Designing a minibinder against an Ancylostoma caninum SCP domain

A methionine, its flexible, greasy side chain projecting from a helix, sits amid the binding site on this SCP domain-containing protein from the hookworm Ancylostoma caninum. All structures and outcomes here are computed predictions, and none has been checked at the bench.

Target sequence: MAYSYILLTLTALVSMMECLQMRPNCSQLGQYALPDGLRLQLFAGVDAHAPKREVSMSLAYKCALEGMAGIILENPQKPLTCPESLGVFPLIFEIEEEPGVDVSVMTQAAFKTWEKHIPTLRFASTFGCNYIKEHGLHRYMCLFK

Starting binder, 73 residues: MEEEQAEILAGLLRALVRADSEEEMKEVARELKKHYDDFDDEQKELLVLVFYKYHGAPPDLAEYMEEEFPDFA

Predicted starting complex, target first:
């Protein structure tokens, strides 16, 4: 029926508009850059839950915060200084890999845990996210500043 | 070459995270000085964030970095 096609079309258009809003890429980060598709999904998820602002339409995505999240994820054993002195707030999600469950589904699971927290981050004007898979464990981090 | 700069960036970031002494940090700073002006604003911001995230700003090291890299101040 036409209902299903209209709903699917509207959903696709919204996703494509958010993708266009996320271009530029973070290729200058080299190995610490997310694949473009995952960055888009993470951006869309954060944007969907972000607090509304009359001056700004959404949180701005920052490649520097994507890179920082990547560095932190890569070095879980290294001691950290106080993150509050930098004004950076992390959201973290970890999940064990299961057969037949792809990254897109696990990313949705991350937002199920974060969906109540993201709207409360009114102090933030920028964010960036990263992701790593090690030994069957999928780890996500979004940094807000 | 942007690919070469991203590779140099990755090396410097790893060196920043691994450095465990003032002497090692001065060596990283020396290497960073060679390339810093060639990095774009996002790359520079990442280096600053990683530096302060993993090492803080002790008085003597902060003074050294301010002299070598005014943008870090």
């Amino acid at each position: 029926m036409a209902y299903s096609y209209i709903l699917l079309t509207l959903t696709a258009l919204v996703s494509m508009m958010e993708c266009l809003q996320m271009r530029p890429n973070c290729s200058q980060l080299g190995q610490y850059a997310l694949p473009d598709g995952l960055r888009l999904q993470l951006f869309a998820g954060v944007d969907a839950h972000a607090p509304k602002r009359e001056v700004s339409m959404s949180l701005a995505y920052k490649c520097a915060l994507e890179g920082m999240a990547g560095i932190i994820l890569e070095n879980p054993q290294k001691p950290l200084t106080c993150p509050e002195s930098l004004g950076v707030f992390p959201l973290i999600f970890e999940i064990e890999e299961e057969p037949g469950v792809d990254v897109s589904v696990m990313t949705q699971a991350a937002f199920k845990t974060w969906e109540k927290h993201i709207p409360t981050l009114r102090f933030a004007s920028t964010f960036g996210c990263n992701y790593i898979k090690e030994h069957g464990l999928h780890r996500y981090m979004c940094l807000f500043k | 070459m942007e690919e070469e700069q991203a590779e140099i960036l990755a090396g410097l970031l790893r060196a920043l995270v691994r450095a465990d002494s003032e002497e090692e940090m001065k060596e990283v700073a020396r290497e960073l000085k060679k390339h810093y002006d060639d990095f774009d604003d996002e790359q520079k911001e990442l280096l600053v964030l990683v530096f302060y995230k993993y090492h803080g700003a002790p008085p003597d090291l902060a003074e050294y970095m301010e002299e070598e890299f005014p943008d870090f101040a």

The binder's third helix lies across that methionine, Met68, and the target's Ala64, Ile71 and Leu80. Its first helix meets target Gln31, Tyr32 and Lys78. Each candidate is made from the current lead, initially the starting design, and compared with it.

As far as binding goes, A10H is predicted to be detrimental. The binder's Ala10, in helix 1, rests against target Gln31. Histidine adds a hydrogen bond there and reaches target Tyr32, but binder Arg14 loses its own bond to Gln31, suggesting competition for one partner. Alanine stays.

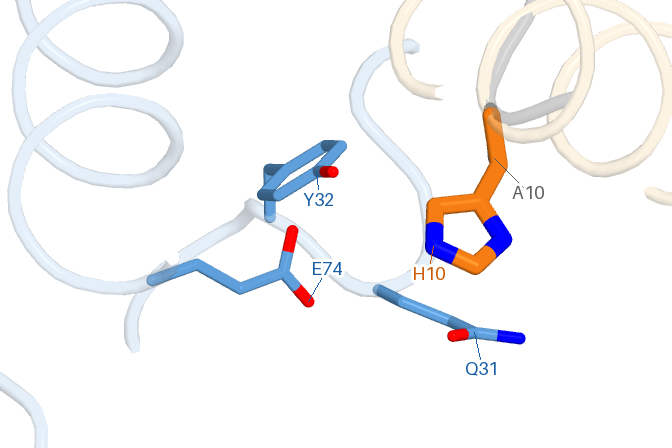
A10H near target Gln31, Tyr32 and Glu74, with the old side chain gray, the new one orange and target residues blue. In every panel, a dashed line is a polar contact in that particular model; the description keeps to bonds found in a majority of the models.

In simulations, the D38G variant is predicted to bind about as favorably as the current lead. Neither residue makes a lasting target contact from this spot in helix 2, and the mutation is not kept.

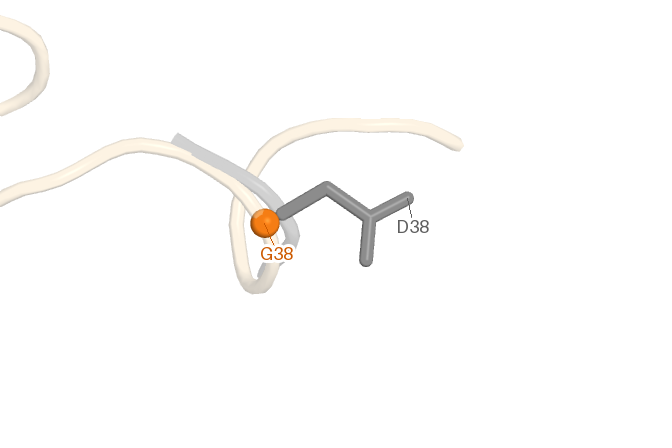
D38G, with no target residue close enough to draw.

Predicted affinity following L13R, R14K and L46F decreases sharply. In the current lead, Leu13 covers target Tyr32 and Ile71, Arg14 bonds to target Gln31, and Leu46 lies over target Ala64, Gly67 and Met68. The candidate cannot be placed reliably on the target. Burying a charge at position 13 is one plausible cause, but the mutations cannot be separated.

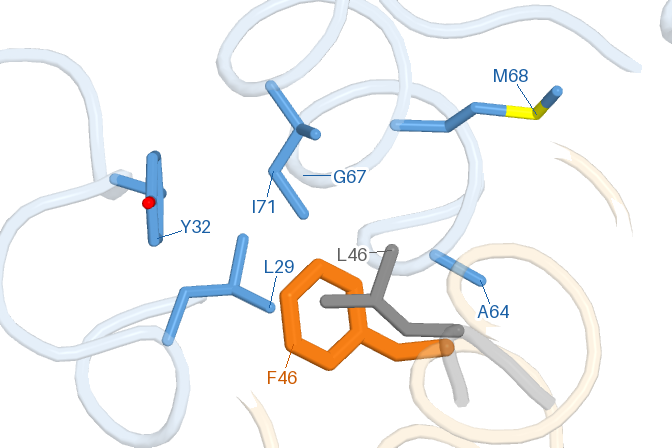
L46F with target Leu29, Tyr32, Ala64, Gly67, Met68 and Ile71.

Versus the current lead, V17Y is expected to bind far worse. The binder's Val17 fits against target Asn75 and Lys78 and makes a backbone hydrogen bond to the latter. No convincing complex emerges with tyrosine, whose ring may be too large for the space.

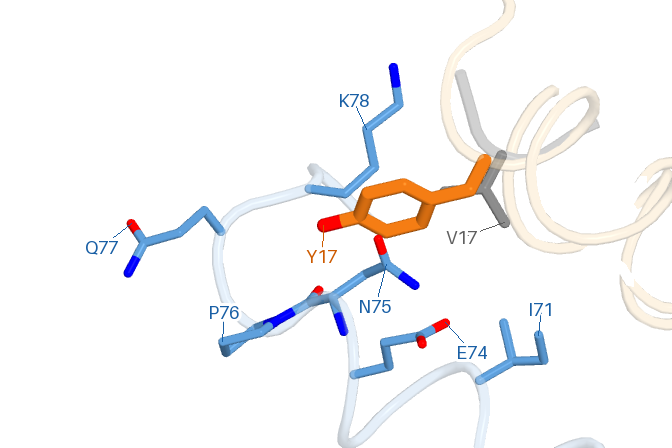
V17Y laid onto the earlier pose, near target Ile71, Glu74, Asn75 and Lys78.

In this binder, combining Q43D, E45L and Y54F greatly reduces modelled binding. These helix 3 positions originally supply, respectively, a hydrogen bond to the target's Gln28 backbone, a salt bridge to its Lys62, and packing against its Ile71, Lys78 and Leu80. Aspartate is shorter than glutamine and leucine cannot form a salt bridge, but without a trustworthy bound structure the cause remains open.

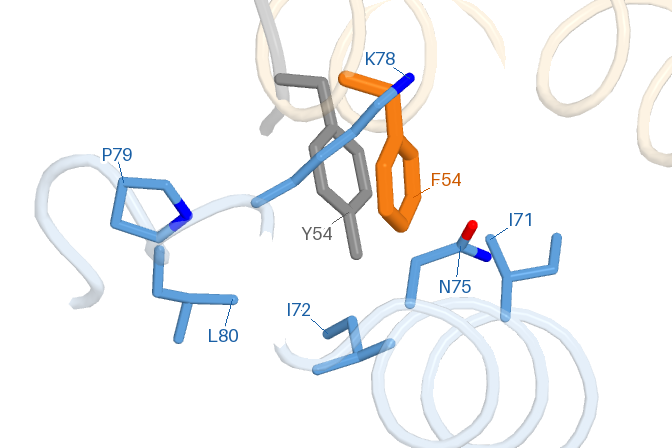
Y54F with target Ile71, Lys78 and Leu80.

The E42K, L46F and Y54F variant shows far poorer computed binding, again with no dependable placement. The binder's Glu42 pairs with target Lys62 and hydrogen-bonds to the backbone of Cys63 and Ala64. Lysine could turn that attraction into repulsion, though either phenylalanine may contribute.

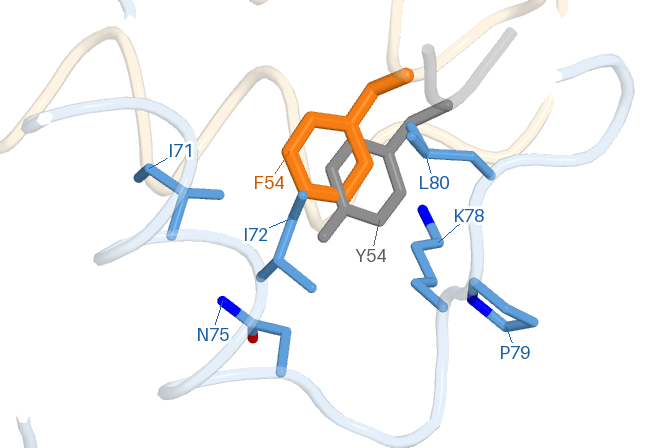
Y54F in this combination, near target Ile71, Ile72, Lys78 and Leu80.

For target binding, R14Q, A19E and L46A together are predicted to be strongly detrimental. The binder's Ala19, in a loop, only grazes target Lys78, while its Arg14 and Leu46 make steady contacts. Alanine at 46 would probably leave a gap over target Gly67 and Met68, but the bound arrangement is too uncertain to confirm it. The starting design remains the current lead.

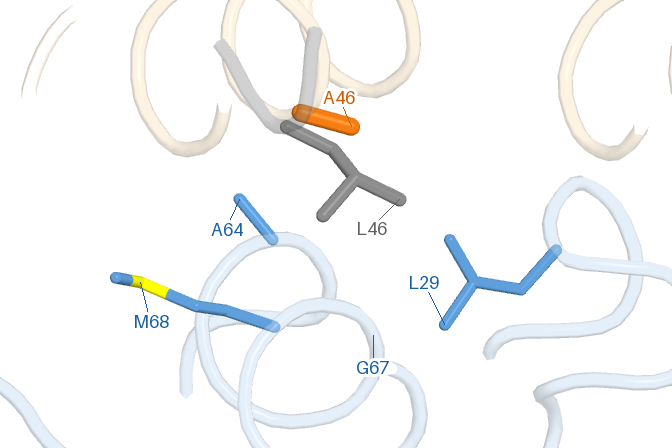
L46A laid onto the earlier pose, with target Leu29, Ala64, Gly67 and Met68.

In simulations of the complex, the K53L variant is predicted to bind more favorably than the current lead. The binder's Lys53, in helix 3, lies among target Met68, Leu80 and Leu86 with no salt bridge to the target. Leucine keeps those contacts and the backbone hydrogen bonds to target Thr81, and also reaches Ile72 and Pro83. This nonpolar pocket likely prefers a branched hydrocarbon to a charged side chain. K53L is carried forward.

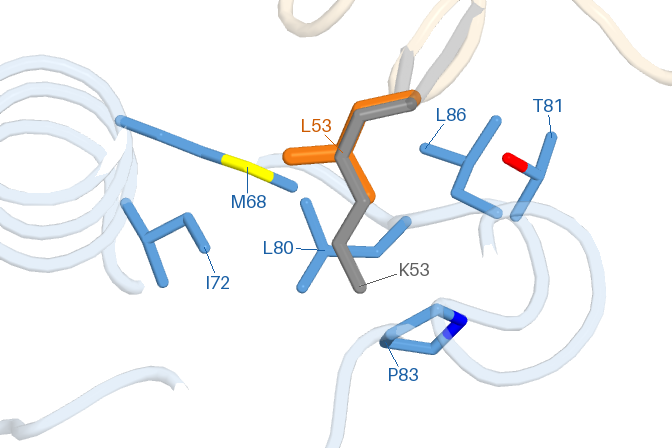
K53L with target Met68, Ile72, Leu80, Thr81, Pro83 and Leu86.

Following E42I, L49F and Y54L, computed affinity decreases. The binder's Phe49 extends beyond target Met68 to Ala64, Leu65 and Lys145. However, its Ile42 gives up the glutamate's polar bonds, its Leu54 hardly reaches the target, and its Asp20 loses a salt bridge to target Lys78. The added packing apparently cannot cover these losses.

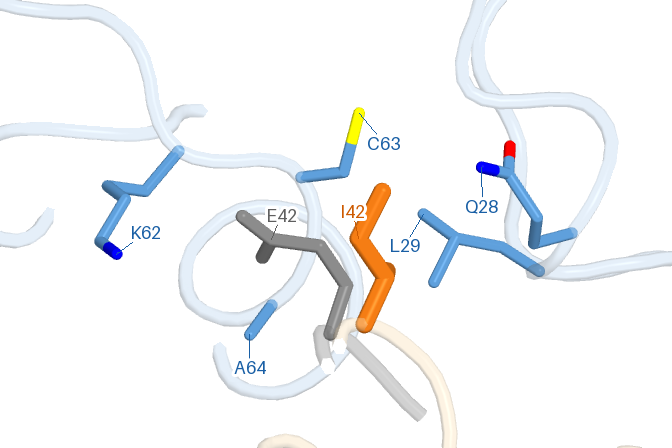
E42I with target Gln28, Leu29, Lys62, Cys63 and Ala64.

Versus the current lead, the A10V, R30E and E42D candidate is predicted to bind about equally well. The binder's Val10 keeps contact with target Tyr32 but not Gln31, and position 30 stays off the interface. Its Asp42 still pairs with target Lys62 and trades the bonds to the target backbone for one to Gln28. None is kept from this candidate.

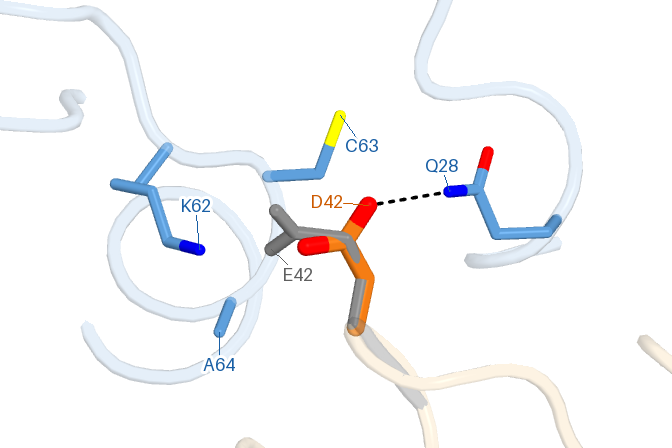
E42D with target Gln28, Lys62, Cys63 and Ala64.

Combining R14F, E42D and L46F reduces modelled binding. In the current lead, Arg14 hydrogen-bonds to target Gln31 and Tyr32 and pairs with Glu74, all of which phenylalanine forfeits. The binder's Asp42 lacks the bridge to target Lys62 here. Its Phe46 spreads onto target Leu29, Tyr32 and Ile71, but its Leu13 loses Ile71, so the ring may be displacing a neighbor.

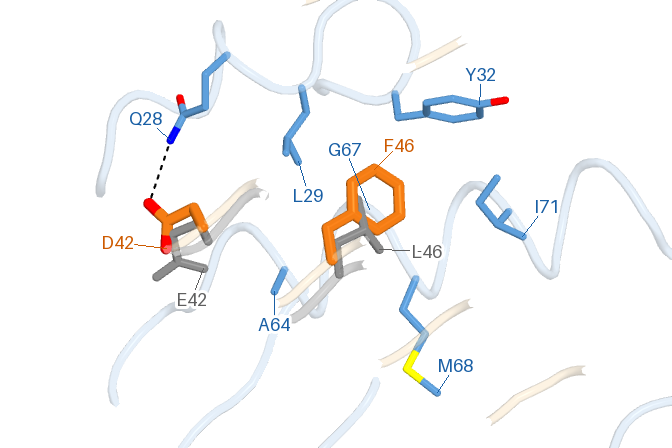
L46F and E42D near target Gln28, Tyr32, Ala64, Met68 and Ile71.

The A6R, R14E and D40N variant shows far poorer predicted binding. The binder's Arg6 settles against target Gln28 and Gly30, which alanine only brushes, but its Asn40 drops a hydrogen bond to Gln28. Its Glu14 loses the arginine's polar network and may also be repelled by target Glu74.

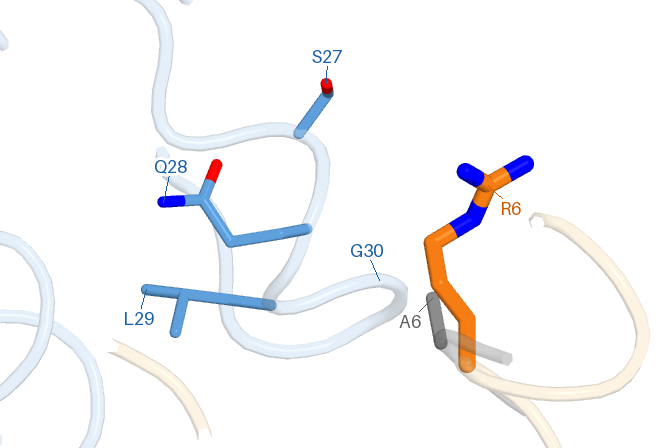
A6R with target Ser27, Gln28, Leu29 and Gly30.

As far as predicted binding goes, E42D alone is neutral. The shorter acid loses the salt bridge to target Lys62 and the bonds to the target backbone, stays against Cys63 and gains a hydrogen bond to Gln28. That looks like an even trade, and the current lead stands.

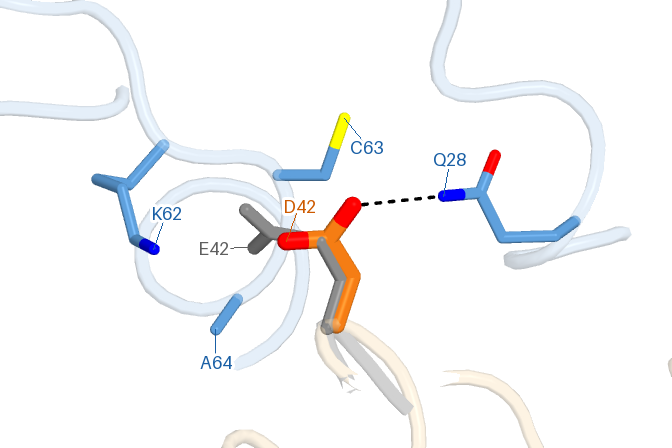
E42D alone, with target Gln28, Lys62, Cys63 and Ala64.

In simulations, the E45D, L49K and Y54F variant is predicted to bind less favorably than the current lead. Unlike glutamate, the binder's Asp45 fails to pair with target Lys62. Its Lys49 keeps target Met68 but also meets Lys145, a like charge. Either could outweigh the contact that binder Phe54 adds with target Ile72.

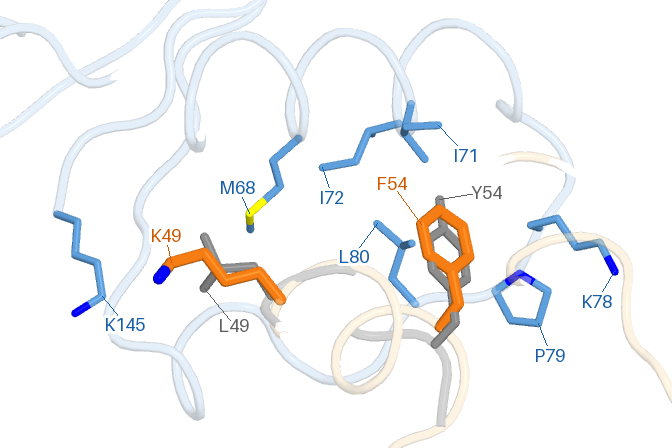
Y54F and L49K near target Met68, Ile71, Ile72, Leu80 and Lys145.

Expected affinity following A62E is maintained. This position in binder helix 4 has no persistent target contact before or after, and the mutation is left behind.

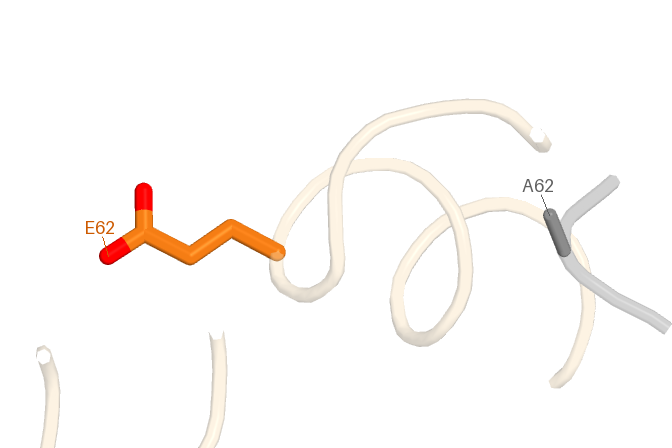
A62E, with the old binder laid onto the new pose and no target residue close enough to draw.

Versus the current lead, L13H is predicted to bind far worse. The binder's Leu13 spans target Tyr32 and Ile71, whereas histidine holds only Ile71. Next door, binder Arg14 loses its links to target Tyr32 and Glu74. A polar ring seems to fit this patch badly and unsettle helix 1.

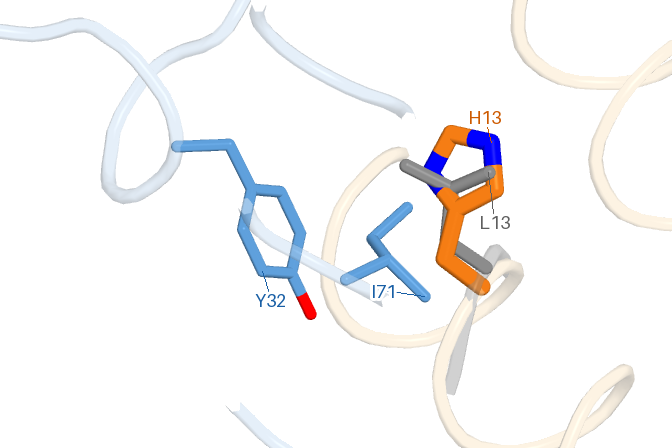
L13H with target Tyr32 and Ile71.

In this binder, combining L12F, E42D and E66V boosts computed binding. Binder positions 12 and 66, in helices 1 and 4, make no steady target contact with either side chain, and Asp42 repeats its switch to target Gln28. Since E42D alone is neutral, the other mutations probably matter, but the contacts do not explain how. All three are carried forward.

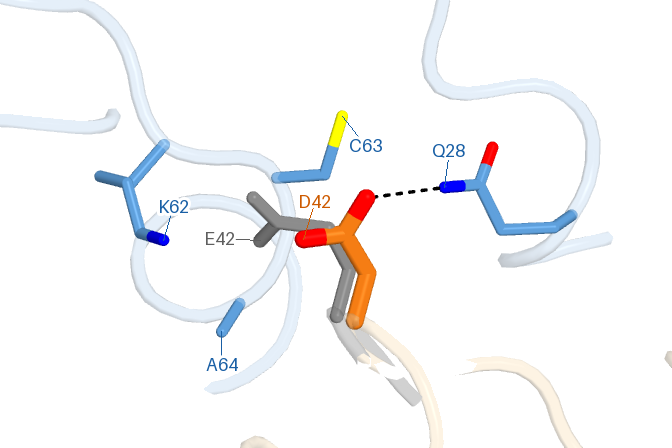
E42D in this combination, with target Gln28, Lys62, Cys63 and Ala64.

The E2P, V50I and Y52K variant shows essentially unchanged predicted binding. Binder position 2 is off the interface. The binder's Ile50 adds target Met68 to valine's contact with Ile71, while its Lys52 stays on target Leu86 but loses a backbone hydrogen bond to Thr81. Gain and loss may cancel, and none is kept.

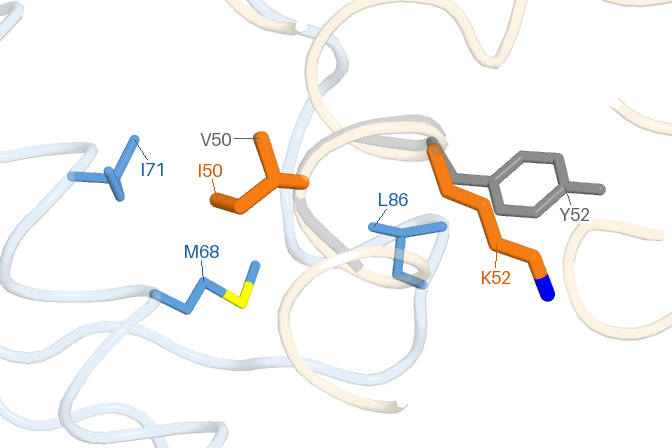
Y52K and V50I with target Met68, Ile71 and Leu86.

For target binding, A6L, R14K and Y54E together are predicted to be strongly detrimental. The binder's Leu6 gains packing on target Gln28 and Gly30, but its Lys14 fails to reproduce arginine's bonds despite having the same charge. Its Glu54 forms a salt bridge with target Lys78 while abandoning Ile71 and Leu80, probably a poor exchange for the ring.

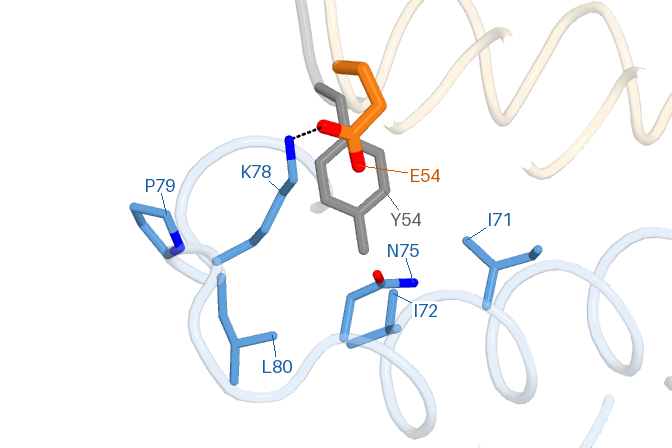
Y54E near target Ile71, Lys78 and Leu80.

The best design overall carries L12F, E42D, K53L and E66V, and is predicted to bind far better than the start.

Final sequence: MEEEQAEILAGFLRALVRADSEEEMKEVARELKKHYDDFDDDQKELLVLVFYLYHGAPPDLAEYMVEEFPDFA

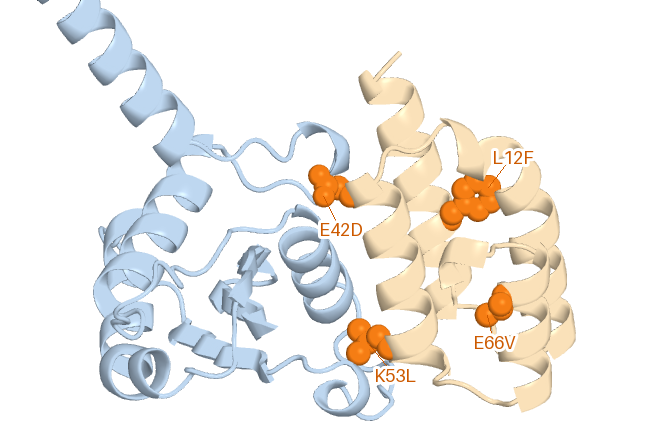
The final complex, with the target pale blue, the binder pale orange and the side chains that differ from the start as orange spheres.

The predictions favor a nonpolar face on binder helix 3, with Leu46, Leu49 and Val50 covering the target around Met68 and Ile71, and Tyr54 spanning target Ile71 and Leu80. The clearest single gain is leucine at 53, which fills the pocket beside target Met68 while its backbone bonds to Thr81. On helix 1 they favor leucine at 13, a compact valine at 17 and probably arginine at 14, although that position is only ever changed alongside others.

Around the rim, the favored binder has Glu45 facing target Lys62, Asp20 facing target Lys78, Gln43 bonding to target Gln28, and either acid at 42. The predictions argue against histidine at 10 or 13 and a large ring at 17. Less directly, they discourage stripping the rim of its acids or trading nonpolar coverage at 54 for a salt bridge.